Biochemist: A proline sits just ahead of a helix, in a site rich in arginines. That is our patch on the target, a bacterial Lrp/AsnC family transcriptional regulator.

The target sequence is: MTGIESMVLTTLRDGRLPCAFAFRLAREHNWSAAQVGAEADRLGVRISRCQLGLFGYDCFRQKGLVQQLADIPGDVAISLRAAAVDETIACAALWRIAEEHGLPRIAIACAAETMGLLVSPCQLGCF

The starting 65-residue minibinder is: NRFDKFLELLYQKFDIKDEISFELAEEAIDKVLVENEEESEEELEKLIEKRFKSYEKFMKKLLGI

Computed backbone of the complex, before any changes:
Amino acid sequence: MTGIESMVLTTLRDGRLPCAFAFRLAREHNWSAAQVGAEADRLGVRISRCQLGLFGYDCFRQKGLVQQLADIPGDVAISLRAAAVDETIACAALWRIAEEHGLPRIAIACAAETMGLLVSPCQLGCF
Amino acid sequence: NRFDKFLELLYQKFDIKDEISFELAEEAIDKVLVENEEESEEELEKLIEKRFKSYEKFMKKLLGI
Repeated sequence: MTGIESMVLTTLRDGRLPCAFAFRLAREHNWSAAQVGAEADRLGVRISRCQLGLFGYDCFRQKGLVQQLADIPGDVAISLRAAAVDETIACAALWRIAEEHGLPRIAIACAAETMGLLVSPCQLGCF
Repeated sequence: NRFDKFLELLYQKFDIKDEISFELAEEAIDKVLVENEEESEEELEKLIEKRFKSYEKFMKKLLGI
């Protein structure tokens, strides 16, 4: 029997479930991202390799892969400010903005970091 | 699986050595596969390489490298 528990446990990399793999499982099995995240949490499986670069990289717990940018494209900055509420912006909103601009998600996360925006919530429920 | 095959292809062809480039490769593959469900493997490889190159070029420009 192939269920959500089995799929999570067979998809681990280095004992963790990469964020991208969690979303692929959700898509392939018609599960929500929240369901996959909740199952990982129930199993004690940590999420790794956040697709925004915010967490899950063993080297730097307090720093992900995001970096300060010298310049932020003006149209990206406008989109980020429009989606932010009280200096906070959802992971899903960053994904939508990346899609709208044809840019990689981590690039949009770097822009948000540079603008001092806090990312919350995580689509998998990590924060 | 097919995703891991494409990832290994990019890894070798572009000598990917850093976590940002790895994440760009994963995103490029994922996006192309979702957008092009009926394409041949050869065509998918071309689309994936093109998108990855575009992502890397943009990211380098943003980071000033």

How do they meet?

Structural biologist: Every structure and binding verdict here comes from computation, not experiment. The binder's second helix offers acidic side chains to the target's R24, R27, R49 and R105. Its third helix lays mostly hydrophobic ones around that proline, P104.

Biochemist: What happens with E19D and F22K in the second helix?

Structural biologist: The modelled interface improves, making this the current lead. The shorter D19 gives up a salt bridge to target R49, keeps L65 and reaches Y57. K22 only grazes R49, where the phenylalanine rested. These contacts don't clearly explain the gain, and neither edit is isolated.

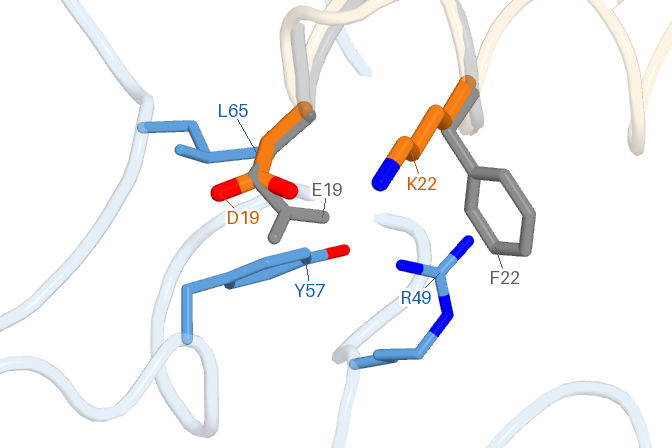
E19D and F22K, with old side chains gray, new ones orange, and target R49, Y57 and L65 blue. Only one of the repeated predictions is pictured each time, with dashes for its possible hydrogen bonds; the discussion ignores those that don't recur across predictions.

Biochemist: And M59R in the third helix?

Structural biologist: That is a large predicted loss. M59 lies against target A107, whereas arginine finds no lasting partner. A charged group probably suits this nonpolar spot poorly.

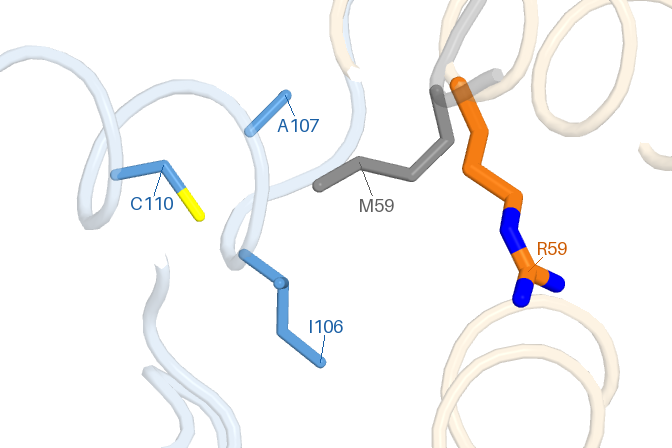
M59R beside target I106, A107 and C110.

Biochemist: How about E26Q with D30L?

Structural biologist: It ranks lower than the current lead. Binder E26 and D30 form salt bridges with target R49 and R27, respectively. Q26 instead rests against target A20, while L30 just brushes A20 and Q51, apparently too little to replace the charge pairing.

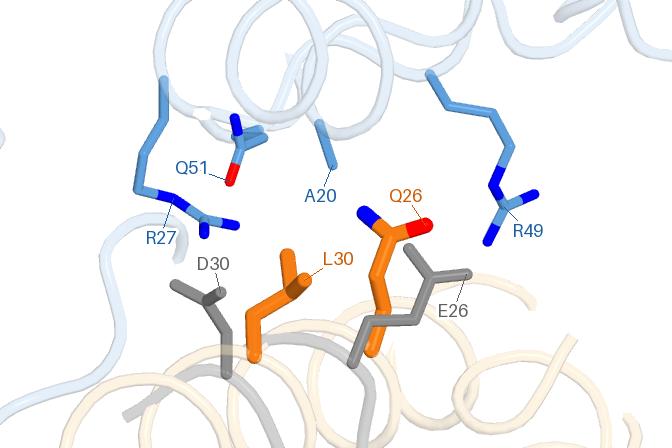
E26Q and D30L with target A20, R27, R49 and Q51.

Biochemist: What does E27L do?

Structural biologist: It is predicted to bind far worse. Binder E27 lies against target P104 and R105, pairing with the arginine's charge and hydrogen bonding to its backbone. Leucine can form neither bond and meets target Y57 and I106 instead. The binder shifts, and its E23 loses the salt bridge to target R49.

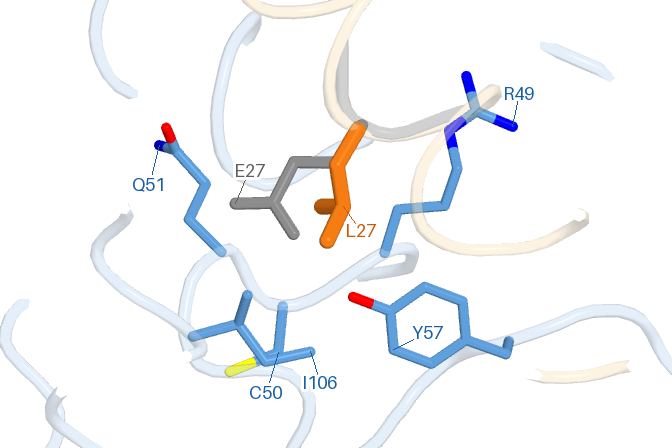
E27L near target Q51, Y57 and I106, with the old binder laid onto the new pose.

Biochemist: And L24F with E27Q?

Structural biologist: This variant scores far below the current lead. F24 touches target P104, as leucine does. Q27 loses the salt bridge but hydrogen bonds to the backbone of target Q51 and R105. Either the bulkier ring or the missing charge could be responsible.

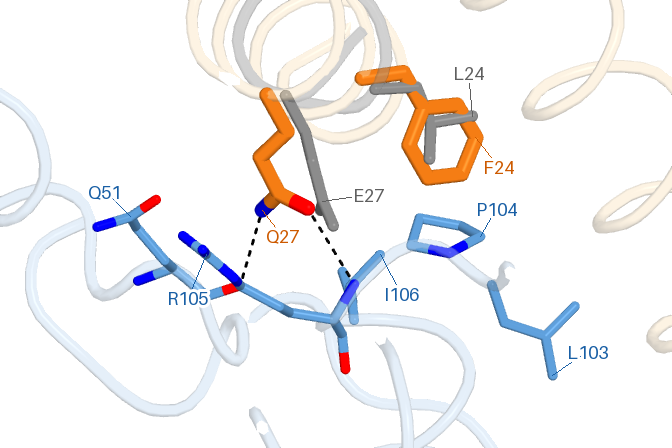
L24F and E27Q with target Q51, P104 and R105.

Biochemist: What about F3W, in the first helix, with E27L?

Structural biologist: The modelled interface deteriorates sharply, and the binder again sits differently. Its position 3 moves from target R24 to R49, while L27 meets target Q51 and I106 without the bonds to R105. E27L alone already does badly, so this says little about tryptophan.

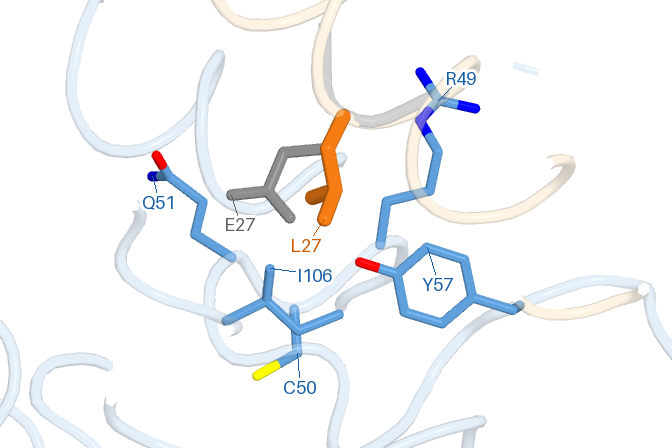
E27L near target R49, Q51 and I106, with the old binder superimposed on the new pose.

Biochemist: How does L24F fare with Y55H?

Structural biologist: It ranks far lower, with no reliable placement of the binder. In the current lead, L24 and Y55 both touch target P104. Enlarging one while making the other smaller and more polar may spoil the fit around the proline.

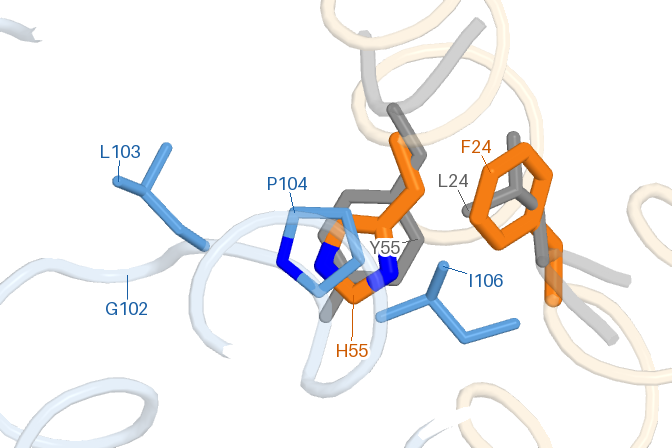
L24F and Y55H with target G102, L103, P104 and I106.

Biochemist: And K22A with E27M?

Structural biologist: The predicted loss is large, and the docking is too uncertain to read new contacts. K22 has only a glancing contact with target R49 to lose, so I suspect methionine, which cannot reproduce glutamate's polar bonds to target R105.

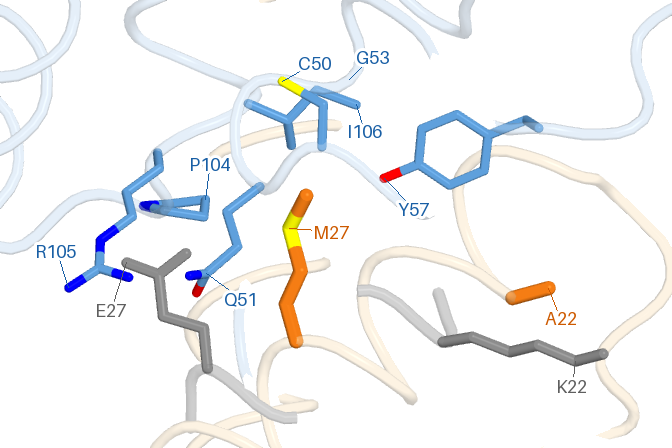
K22A and E27M with target Q51, Y57, P104 and R105.

Biochemist: What comes of E27I with M59F?

Structural biologist: It scores far below the current lead and yields no trustworthy arrangement. Isoleucine removes the group that bonds to target R105, and phenylalanine replaces a flexible chain beside target A107 with a rigid ring. Either could contribute.

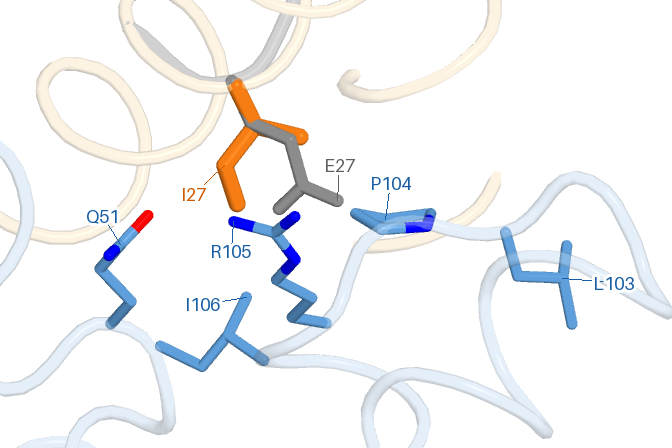
E27I near target Q51, P104 and R105, with the variant laid onto the earlier design's pose.

Biochemist: And E23M with E27K?

Structural biologist: That pair is predicted to bind much worse, again without a dependable pose. It removes the acids paired with target R49 and R105, and the lysine would plausibly be repelled by R105.

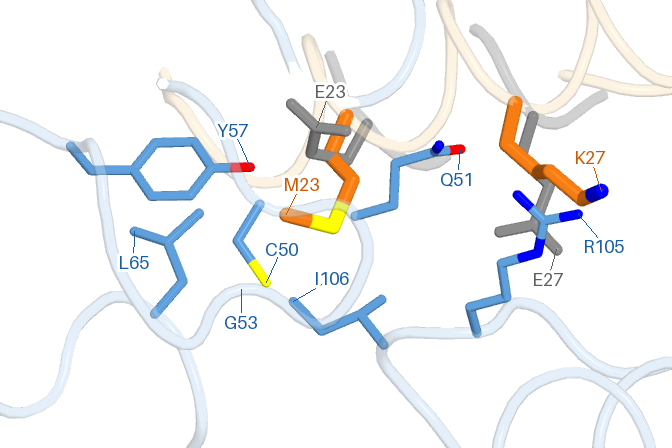
E23M and E27K with target Q51, Y57, L65 and R105.

Biochemist: What about E23I alone?

Structural biologist: It brings a predicted gain and joins E19D and F22K in the current lead. Position 23 surrenders its salt bridge to target R49 and hydrogen bond to Y57, but isoleucine nestles against Y57 and I106. Binder F58 and M59 also reach target P104, though binder L62 leaves target P73. Hydrophobic packing seems worth more here than the polar bonds.

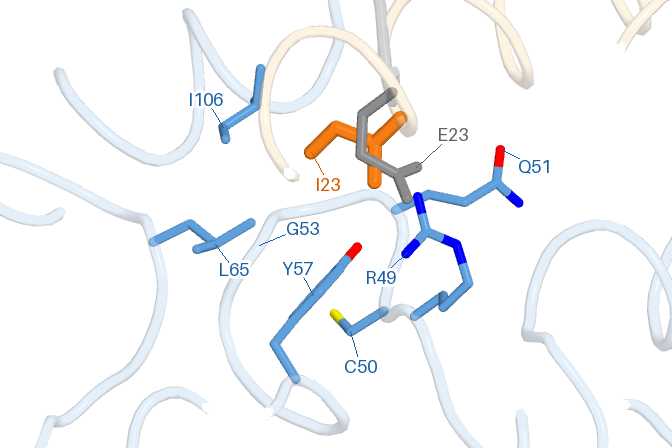
E23I among target R49, Y57, L65 and I106.

Biochemist: How do K22Y and M59F do on that background?

Structural biologist: They rank far lower. Y22 touches target R49, as the lysine now does. F59 keeps target I106 and A107 but trades P104 for C110. Nearby, binder F58 loses P104, and both it and binder L62 lose A107. The ring may disturb the third helix's seating, though the tyrosine cannot be cleared.

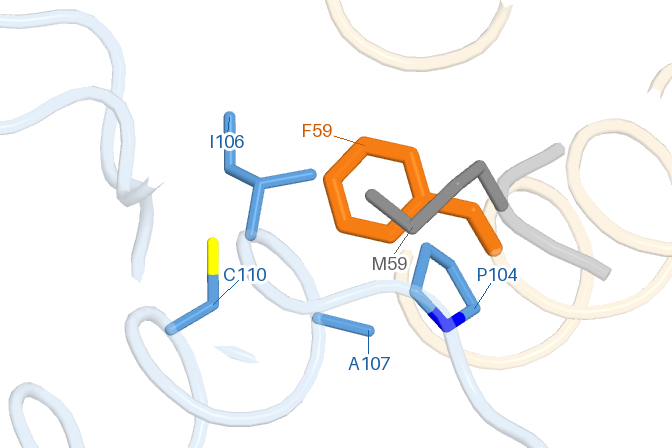
M59F with target P104, I106, A107 and C110.

Biochemist: And E27Q with L62I?

Structural biologist: The variant scores about level, so the current lead stays. Q27 loses the salt bridge but hydrogen bonds to the backbone of target Q51, R105 and I106, and to Q51's side chain. I62 keeps target L69 and A107 and adds a hydrogen bond between its backbone and that of target A70. Gains and losses may cancel.

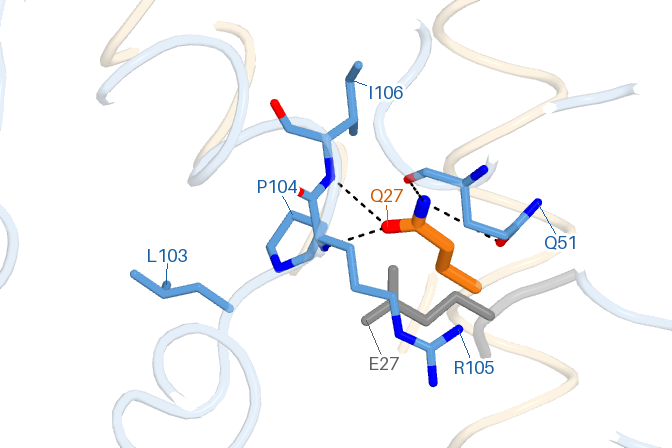
E27Q with target Q51, R105 and I106.

Biochemist: What about D4E with E27Q?

Structural biologist: This one ranks higher, and both edits enter the current lead. E4 keeps aspartate's salt bridge to target R13 and its contact with F21. Q27 again exchanges the salt bridge for that hydrogen bond network. Elsewhere, binder F3, E26 and D30 gain target A20, Q51 and R24, respectively, while binder I23 and F58 lose target Y57 and P104. The longer E4 might help the first helix settle, but neither edit can take the credit alone.

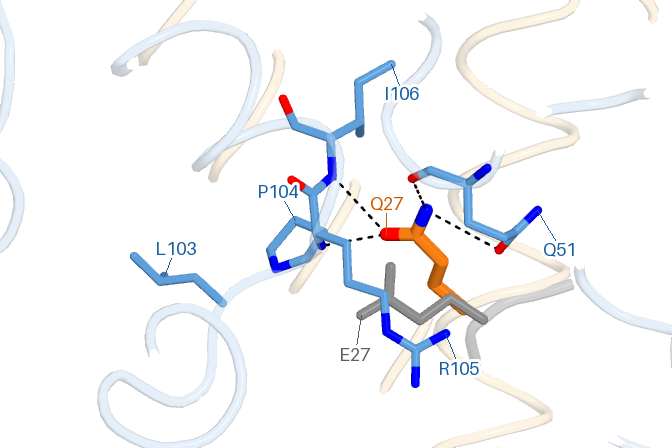
E27Q beside target Q51, P104, R105 and I106.

Biochemist: And K5Y with I65Q?

Structural biologist: The ranking is essentially unchanged, and neither is kept. Position 5 in the first helix and position 65 at the binder's tail make no persistent contact with the target, before or after, which probably explains it.

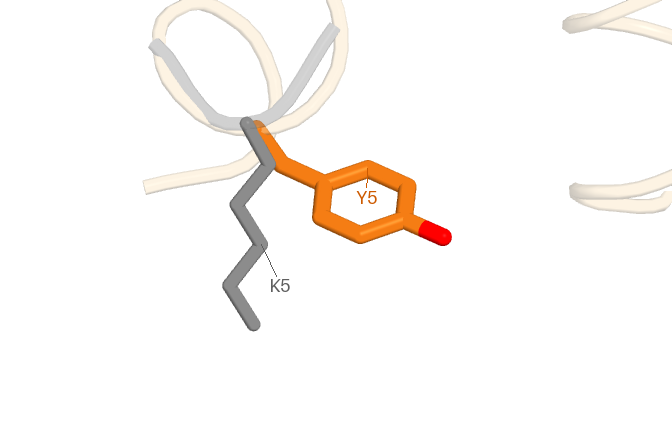
K5Y, with no target residue close enough to draw.

Biochemist: What does I20L do in the second helix?

Structural biologist: It is predicted to bind about as well, so the current lead stands. I20 skims target L65 and Q67, while leucine settles against I106, with no evident benefit.

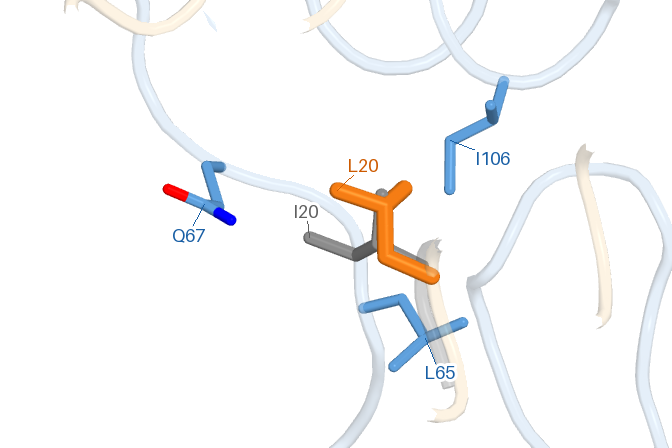
I20L with target L65, Q67 and I106.

Biochemist: Which design comes out best overall?

Structural biologist: The one carrying D4E, E19D, F22K, E23I and E27Q. It ranks far above the start, with a confidently predicted interface.

Its sequence is: NRFEKFLELLYQKFDIKDDISKILAEQAIDKVLVENEEESEEELEKLIEKRFKSYEKFMKKLLGI

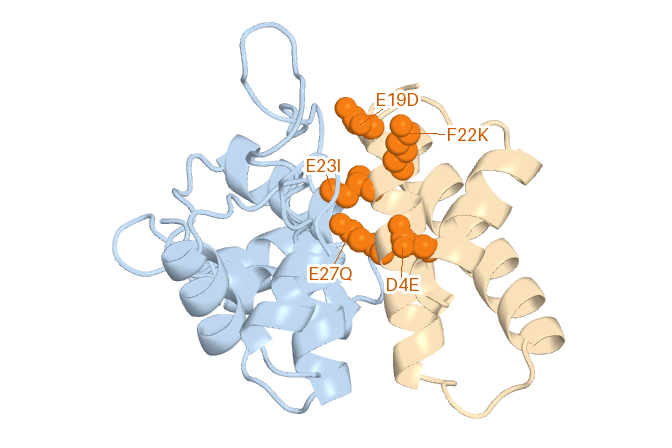
The final complex, with the target pale blue, the binder pale orange and side chains that differ from the start as orange spheres.

Biochemist: So what does this target want from a binder?

Structural biologist: The predictions favor a polar side chain at binder position 27 that hydrogen bonds to the target backbone around R105. Glutamate serves, as does glutamine in some combinations. At position 23 they favor isoleucine, against target Q51, L65 and I106. Around these, acids at binder positions 4, 19, 26 and 30 pair with target arginines, while binder L24, Y55, F58, M59 and L62 cover the nonpolar surface around target P104 and A107.

They argue against hydrophobic residues or lysine at 27, arginine or phenylalanine at 59, phenylalanine at 24, and removing the acids at 26 and 30 together. Of those warnings, only E27L and M59R rest on single edits, so the others are less certain.